Fitting a nanobody to the helices of a repeat protein

A helical surface that mixes oily side chains with charged ones poses an awkward chemical problem. A binder has to cover the oily parts without cutting the neighbouring charges off from water, unless it can offer them a partner. The surface here belonged to a putative pentatricopeptide repeat-containing protein from Pentapetalae, and the binder was a nanobody. All structures and outcomes below were computed, and none was measured in an experiment.

The target sequence: MTQKGVKPDEVTLLCMLLGYNHSGLVEEGKRIFESMRLHGVFPDRRHYSYMIDLLGRAGQVIEAEELLNQASSTGDSVMWSSLLQSCRIHQTKHVGRRAATKLMDLELEDLSVWLQALNFYSEIGEFETAIYIREVALARKMSGDIALYSHVP

The starting nanobody: QVQLQESGGGLVQAGGSLRLSCAASGRTSNIIRMGWYRQAPGKERELVATILFKVLENYADSVRGRFTIARDNAKNTVYLQMNSLNPEDTAVYYCNAKALRRGSSGVDSYWGQGTQVTVSS

The two are predicted to dock like this:
Amino acid sequence: MTQKGVKPDEVTLLCMLLGYNHSGLVEEGKRIFESMRLHGVFPDRRHYSYMIDLLGRAGQVIEAEELLNQASSTGDSVMWSSLLQSCRIHQTKHVGRRAATKLMDLELEDLSVWLQALNFYSEIGEFETAIYIREVALARKMSGDIALYSHVP
Amino acid sequence: QVQLQESGGGLVQAGGSLRLSCAASGRTSNIIRMGWYRQAPGKERELVATILFKVLENYADSVRGRFTIARDNAKNTVYLQMNSLNPEDTAVYYCNAKALRRGSSGVDSYWGQGTQVTVSS
């Protein structure tokens, strides 16, 4: 193999994305991520995660949502949580509502997810929604606490 | 336990409208999500529309703009208004409810029996 025939593998591209993510270099990250498809390298969960975080922190939440939708089964609750957090920081209501709904649909049994949604709706001033989530979360915590105590004589 | 009773299905011509209803009874105070799914012959059951925490609506791309989900909080009833129907909407429509499980942190899922919607050209 000659040096000019060596192409970046998925690990090399992951390291580059990590570097661009750490430095906030959004356009560089986009270019490298798109180059993966051109080289026949398929992004894995970690590549998507770094890109979603990079885009979200830069306020490009619509692009991050689009990327998550393209991720199919690779997209998970951690990535949707990252997008929701970015929407809280940037107060992007429409994307944030969709992200909160998607996150809760994926992890309906996870109280931490409900608290993330609660914080989002509170911060954008949608207090009726926040009150509903808070009341359900409190009732669920009480039910879980009761179950734990019922197992202890 | 939660029981779900669907109604409103039937035969309609393309371009027409139908309104489905799903009434929940039993232990309904723990319901946090209600919605509609559909299953066409030979296909997997798919989400159509849901409403979470009484206010958060979600729609499948194929029905967005044509279908509207609504909940009557006083009656524990969810509705699906289906407009601009086409033959591809033909399916059995199932009501689903998700409820907090008593005595744990889990969530239970309840299904109705389904109601047939048939859209003819």

Residues are numbered sequentially along each chain, without an antibody numbering scheme. At the start, the nanobody's CDR2 loop lay against a largely hydrophobic patch that included the target's Met104, Trp114, Tyr132, Ile133 and Val136. CDR1 supplied a salt bridge to the target's Asp105, while CDR3 reached its Leu108, Glu109 and Arg140. In each round, a script made one or more swaps in the best nanobody so far, the working design, and the variant was compared with it.

The first round, Asn58Gln + Gly103Val, ranked far lower. Asn58 in CDR2 had rested on the target's Thr101 and hydrogen-bonded to Asp105, while Gly103 in CDR3 only grazed the target. The variant could not be placed reliably, so neither swap could be singled out, and both were dropped.

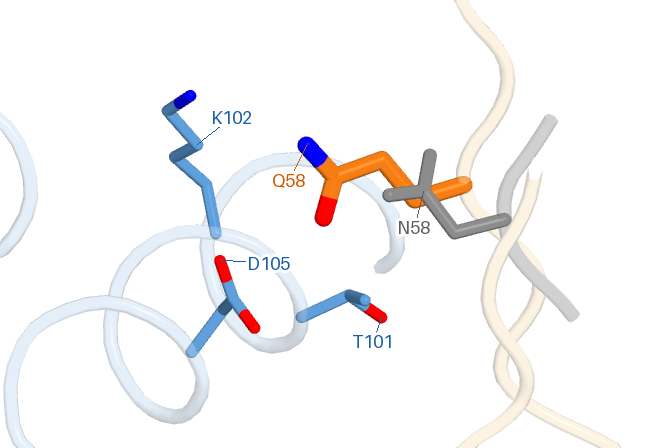
Asn58Gln near the target's Thr101, Lys102 and Asp105, with the old side chain in gray, the new one in orange and target residues in blue. These views use one predicted model apiece and draw its polar contacts as dashes; the text follows the consensus of the predictions, so the two can differ.

Val107Thr left computed binding about the same. This CDR3 valine had packed against the target's Leu108 and Glu109. Threonine, similar in shape but carrying a hydroxyl, made hydrogen bonds to Glu109 and gave up Leu108. The trade appeared to be even, and valine stayed.

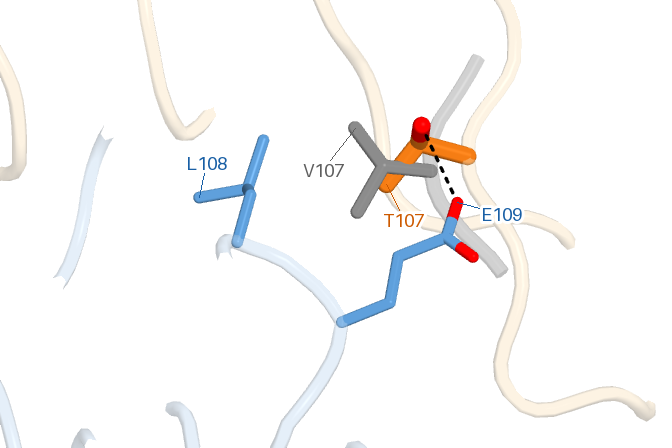
Val107Thr beside the target's Leu108 and Glu109.

With Ile32Val + Gly106Ser, the ranking was essentially unchanged. Ile32 in CDR1 had leaned on the target's Leu108 and Trp114, whereas the shorter valine merely brushed Val136. In CDR3, glycine and serine at 106 both skimmed Glu109. The lost packing carried no evident cost in this pair, but the swaps were not kept.

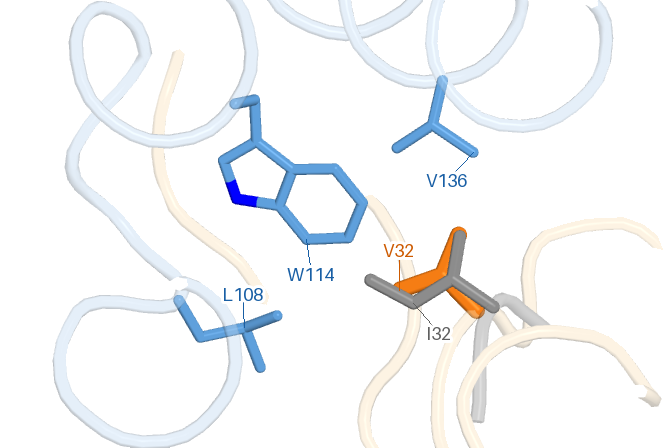
Ile32Val with the target's Leu108, Trp114 and Val136.

Leu100Tyr made the modelled interaction stronger. The CDR3 leucine had packed only on the target's Arg140, and the broader ring covered Val136 and Ala139 as well. Nearby, the binder's Ser104 and Val107 gained backbone hydrogen bonds to Arg140 and Glu109 respectively, although Ile32 left Leu108. A flat ring plausibly suited this mix of small hydrophobic groups and a long arginine side chain. Tyr100 entered the working design.

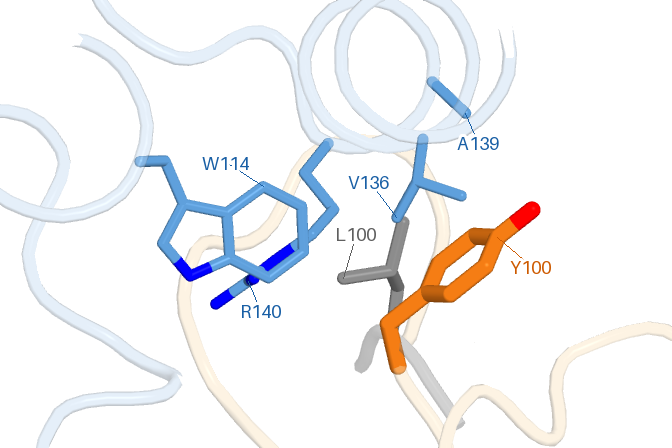
Leu100Tyr among the target's Trp114, Val136, Ala139 and Arg140.

Tyr100Arg sent computed binding sharply down. The ring's packing was gone, and no dependable pose emerged. A positive charge beside the target's Arg140 was a likely cause, since the uncharged leucine and tyrosine had both fitted there. Tyrosine was retained.

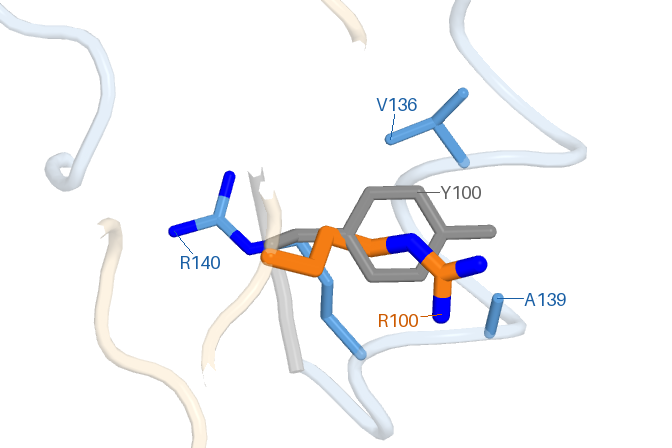
Tyr100Arg laid onto the earlier design's pose, near the target's Val136, Ala139 and Arg140.

For Arg33Tyr + Thr50Tyr, predicted affinity was much lower. Both original residues had engaged the target's Asp105, Arg33 from CDR1 through a salt bridge and Thr50 from CDR2 through a hydrogen bond. The variant had no trustworthy placement and was discarded. Two bulky rings may have crowded the aspartate while depriving it of a countercharge.

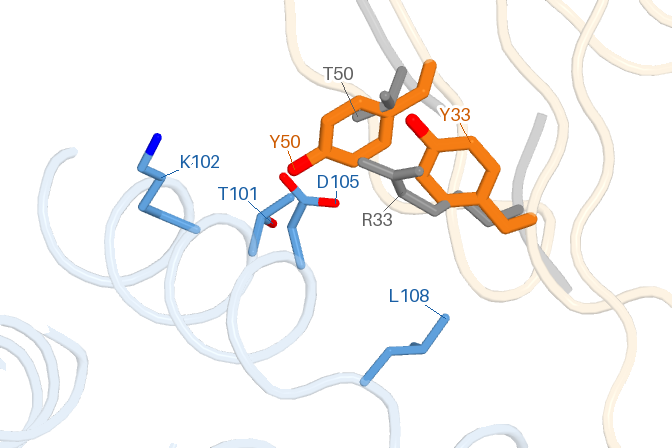
Thr50Tyr + Arg33Tyr around the target's Thr101, Lys102, Asp105 and Leu108.

Gly103Arg + Val107Thr ranked lower. The binder's Gly103 had by now formed a backbone hydrogen bond with the target's Ala139, which arginine exchanged for a glancing touch on Leu148. Thr107 again favored Glu109 over Leu108, and the binder's Ser104 lost its bond to Arg140. Since Val107Thr alone had been neutral in an earlier design, suspicion fell on the arginine. Neither swap was adopted.

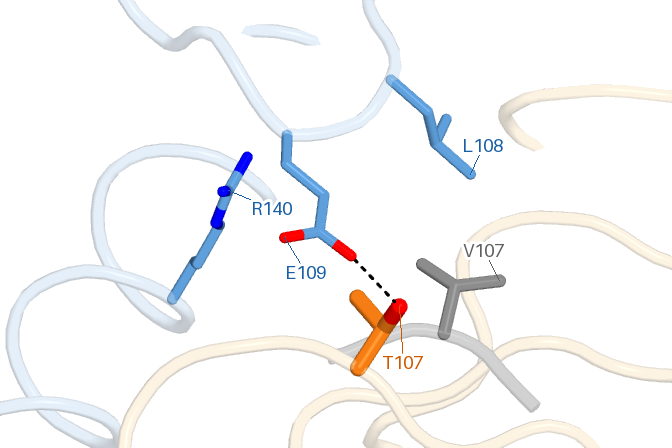
Val107Thr with the target's Leu108, Glu109 and Arg140.

On its own, Arg33Tyr was predicted to destabilize the complex. The salt bridge disappeared and tyrosine hardly reached the target's Asp105, which suggested that the charge pairing mattered. The drop was smaller than with both tyrosines, so Thr50Tyr had probably added damage of its own. Arg33 remained.

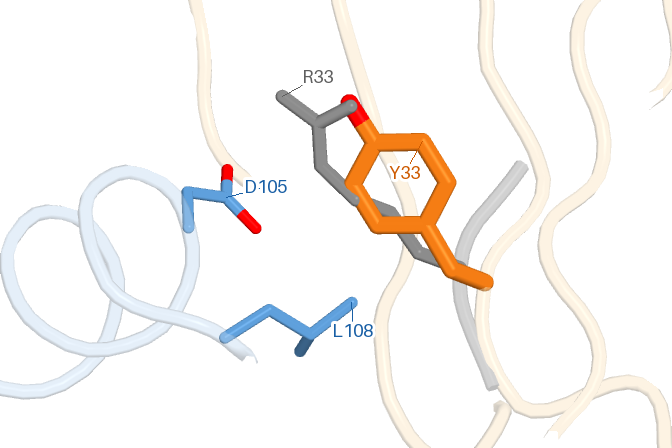
Arg33Tyr beside the target's Asp105 and Leu108.

Computed binding went up with Phe53Ile + Gly103Ser. Phe53 in CDR2 had spanned the target's hydrophobic patch from Met104 to Val136, while isoleucine touched just Trp114 and Tyr132. Ser103 held no lasting contact in place of glycine's bond to Ala139. Elsewhere, the binder's Ile32 returned to Leu108 and Tyr100 hydrogen-bonded to that residue's backbone, while Leu56 left Tyr121 and Thr129. With so much lost as well as gained, the contacts did not explain the improvement. Both swaps were carried forward.

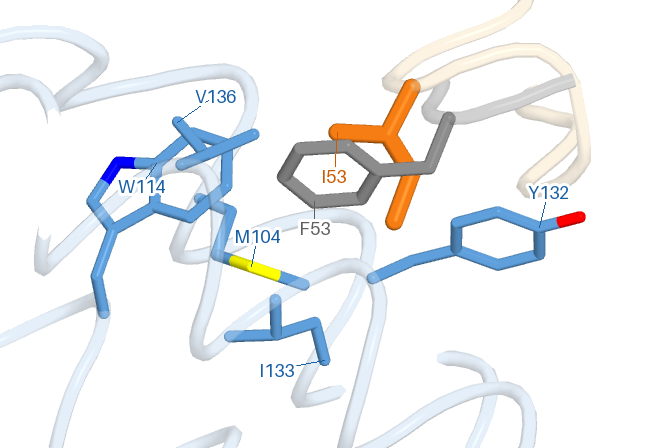
Phe53Ile against the target's Met104, Trp114, Tyr132, Ile133 and Val136.

Ile53Pro + Arg101Gly made the modelled interaction much weaker. Proline kept the target's Tyr132 but lost Trp114, and the binder shifted, pulling its Leu56 off Thr101. Arg101 in CDR3 had only skimmed the target's Arg140, and glycine made no stable contact. Either swap could have reshaped its loop, proline by restricting the backbone and glycine by loosening it. Both were set aside.

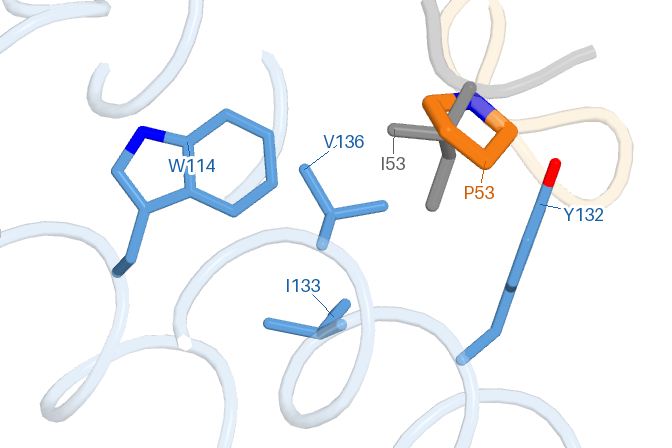
Ile53Pro near the target's Trp114, Tyr132, Ile133 and Val136.

Asn58Trp raised the predicted affinity. By this stage the asparagine made only faint contact with the target, whereas tryptophan packed against its Arg98, Thr101 and Lys102. Arginine and lysine have long hydrocarbon stems that can lie along an aromatic ring, which may explain the fit. The binder's framework also joined in, with Asp61 hydrogen-bonding to the target's Asn69 and Arg64 resting on Arg98. Trp58 became part of the working design.

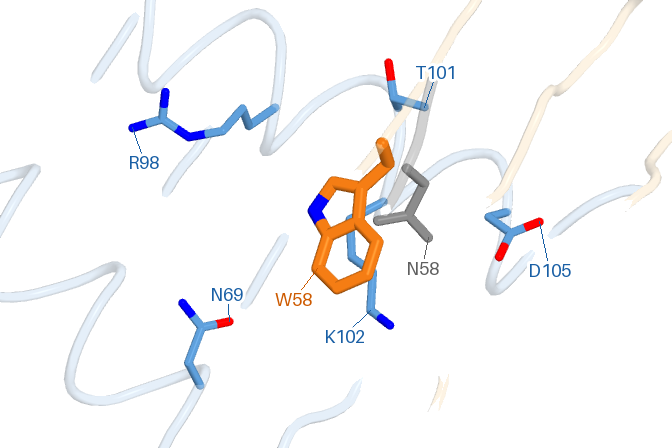
Asn58Trp among the target's Asn69, Arg98, Thr101, Lys102 and Asp105.

The pair Ile53Gly + Ser103Gly brought computed binding down. In the working design, Ile53 now packed on the target's Trp114, Tyr132, Ile133 and Val136, with a backbone hydrogen bond to Tyr132. Glycine preserved only that bond, and Gly103 just grazed Ala147. The binder's Trp58 also lost its hold on Arg98, and the pair was dropped.

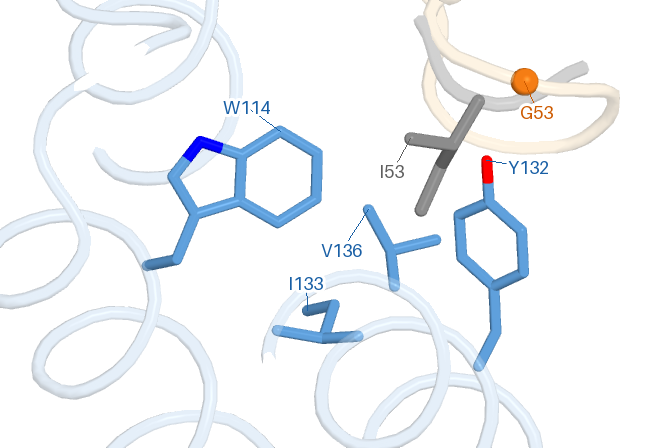
Ile53Gly by the target's Trp114, Tyr132, Ile133 and Val136.

Ile53Gly alone also ranked lower. Glycine scarcely touched the target's Tyr132, and new packing by the binder's Ile32 on Val136 and Leu56 on Tyr132 did not make up the difference. The patch seemed to need a substantial hydrophobic side chain, as both phenylalanine and isoleucine had provided. Ile53 stayed.

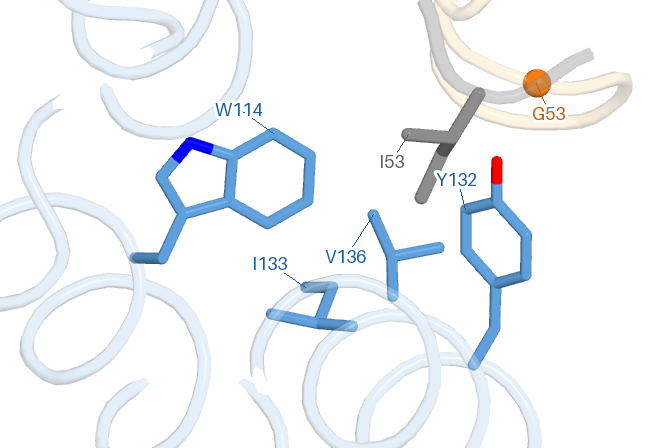
The single swap Ile53Gly with the target's Trp114, Tyr132, Ile133 and Val136.

Ser105Thr + Gly106Arg was predicted to stabilize the complex. Both CDR3 positions ended up only lightly touching the target's Glu109, with Thr105 also brushing Arg140, and the backbone hydrogen bond from Gly106 to Glu109 was lost. Arginine may have felt some attraction to the glutamate, but no salt bridge appeared. The clearer gains lay elsewhere: the binder's Thr50 packed on and hydrogen-bonded to Asp105, and Arg33 settled on Leu108 as Val107 left it. The benefit may have been indirect, and the two swaps were kept together.

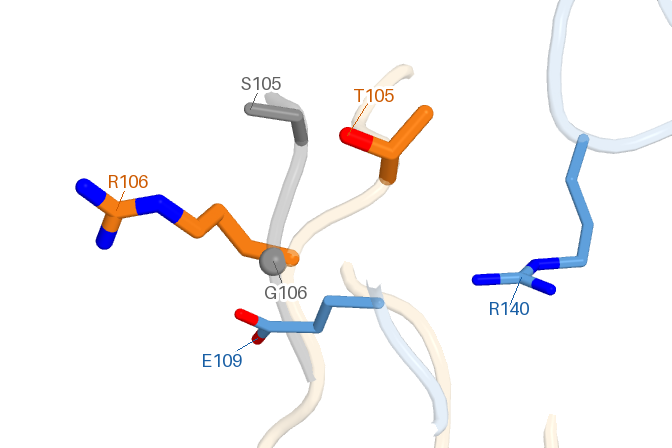
Ser105Thr + Gly106Arg near the target's Glu109 and Arg140, with the old binder laid onto the new pose.

After Lys54Pro, predicted affinity was far lower. Proline packed on the target's Tyr132, which the CDR2 lysine had hardly touched, but its neighbours paid for that contact. The binder's Leu52 lost Thr101, Ile53 lost Trp114, and Val55 lost Tyr132. The rigid ring probably distorted the loop, and lysine was retained.

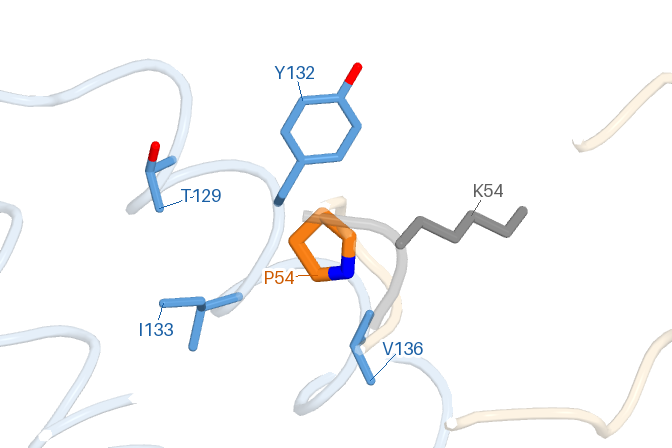
Lys54Pro near the target's Thr129, Tyr132, Ile133 and Val136, with the old binder laid onto the new pose.

Arg33Lys + Ser103Gly weakened the modelled interaction greatly. Lysine kept the salt bridge to the target's Asp105 but not arginine's packing on Leu108, and Gly103 only brushed Ser143. The binder's Thr50 came away from Asp105 and Leu52 from Thr101, despite some new packing elsewhere. Arginine's broad, flat end may have organized this area in a way that charge alone could not, though Ser103Gly could have shared the blame. Neither was kept.

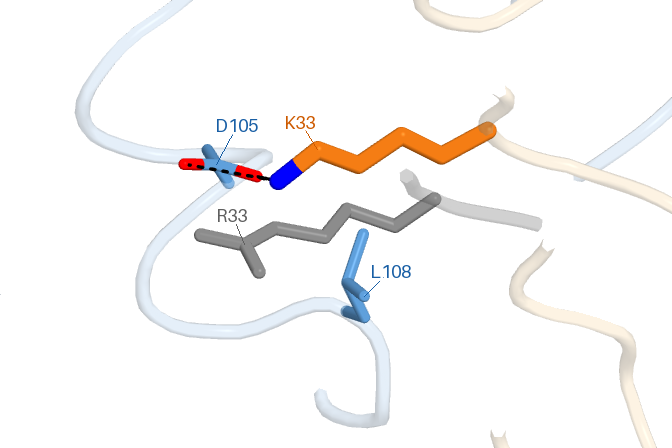
Arg33Lys beside the target's Asp105 and Leu108.

The best design overall therefore carried Phe53Ile + Asn58Trp + Leu100Tyr + Gly103Ser + Ser105Thr + Gly106Arg. It ranked far higher than the start, and its interface was predicted with confidence.

The final sequence: QVQLQESGGGLVQAGGSLRLSCAASGRTSNIIRMGWYRQAPGKERELVATILIKVLEWYADSVRGRFTIARDNAKNTVYLQMNSLNPEDTAVYYCNAKAYRRSSTRVDSYWGQGTQVTVSS

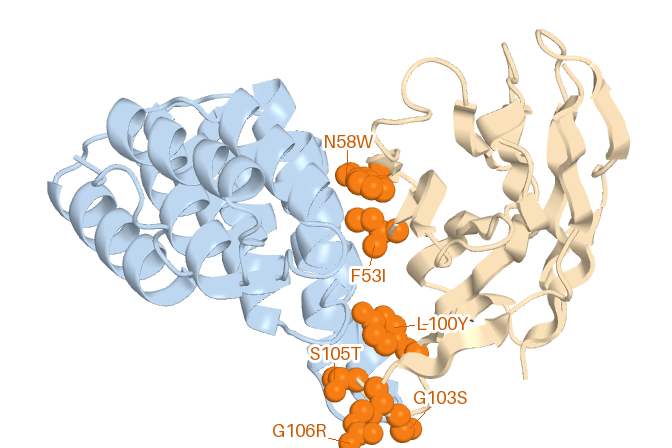
The whole final complex, with the target in pale blue, the binder in pale orange and the side chains that differ from the start as orange spheres.

On this target, the predictions favored a binder that paired Asp105 with an arginine at position 33 and a small hydrogen-bonding threonine at 50. They favored a hydrophobic side chain at 53, isoleucine in the best design, for the patch around the target's Trp114 and Tyr132, supported by the binder's Leu52, Val55 and Leu56. Aromatic rings gave the clearest single gains: tryptophan at 58 against the target's Arg98, Thr101 and Lys102, and tyrosine at 100 against its Arg140. Binder positions 32 and 107 appeared tolerant of conservative swaps, while Ser103, Thr105 and Arg106 earned support only in combinations. The things to avoid, by these predictions, were a positive charge at 100, replacing Arg33, added bulk beside the target's Asp105, glycine at 53, and proline at 54 or probably 53.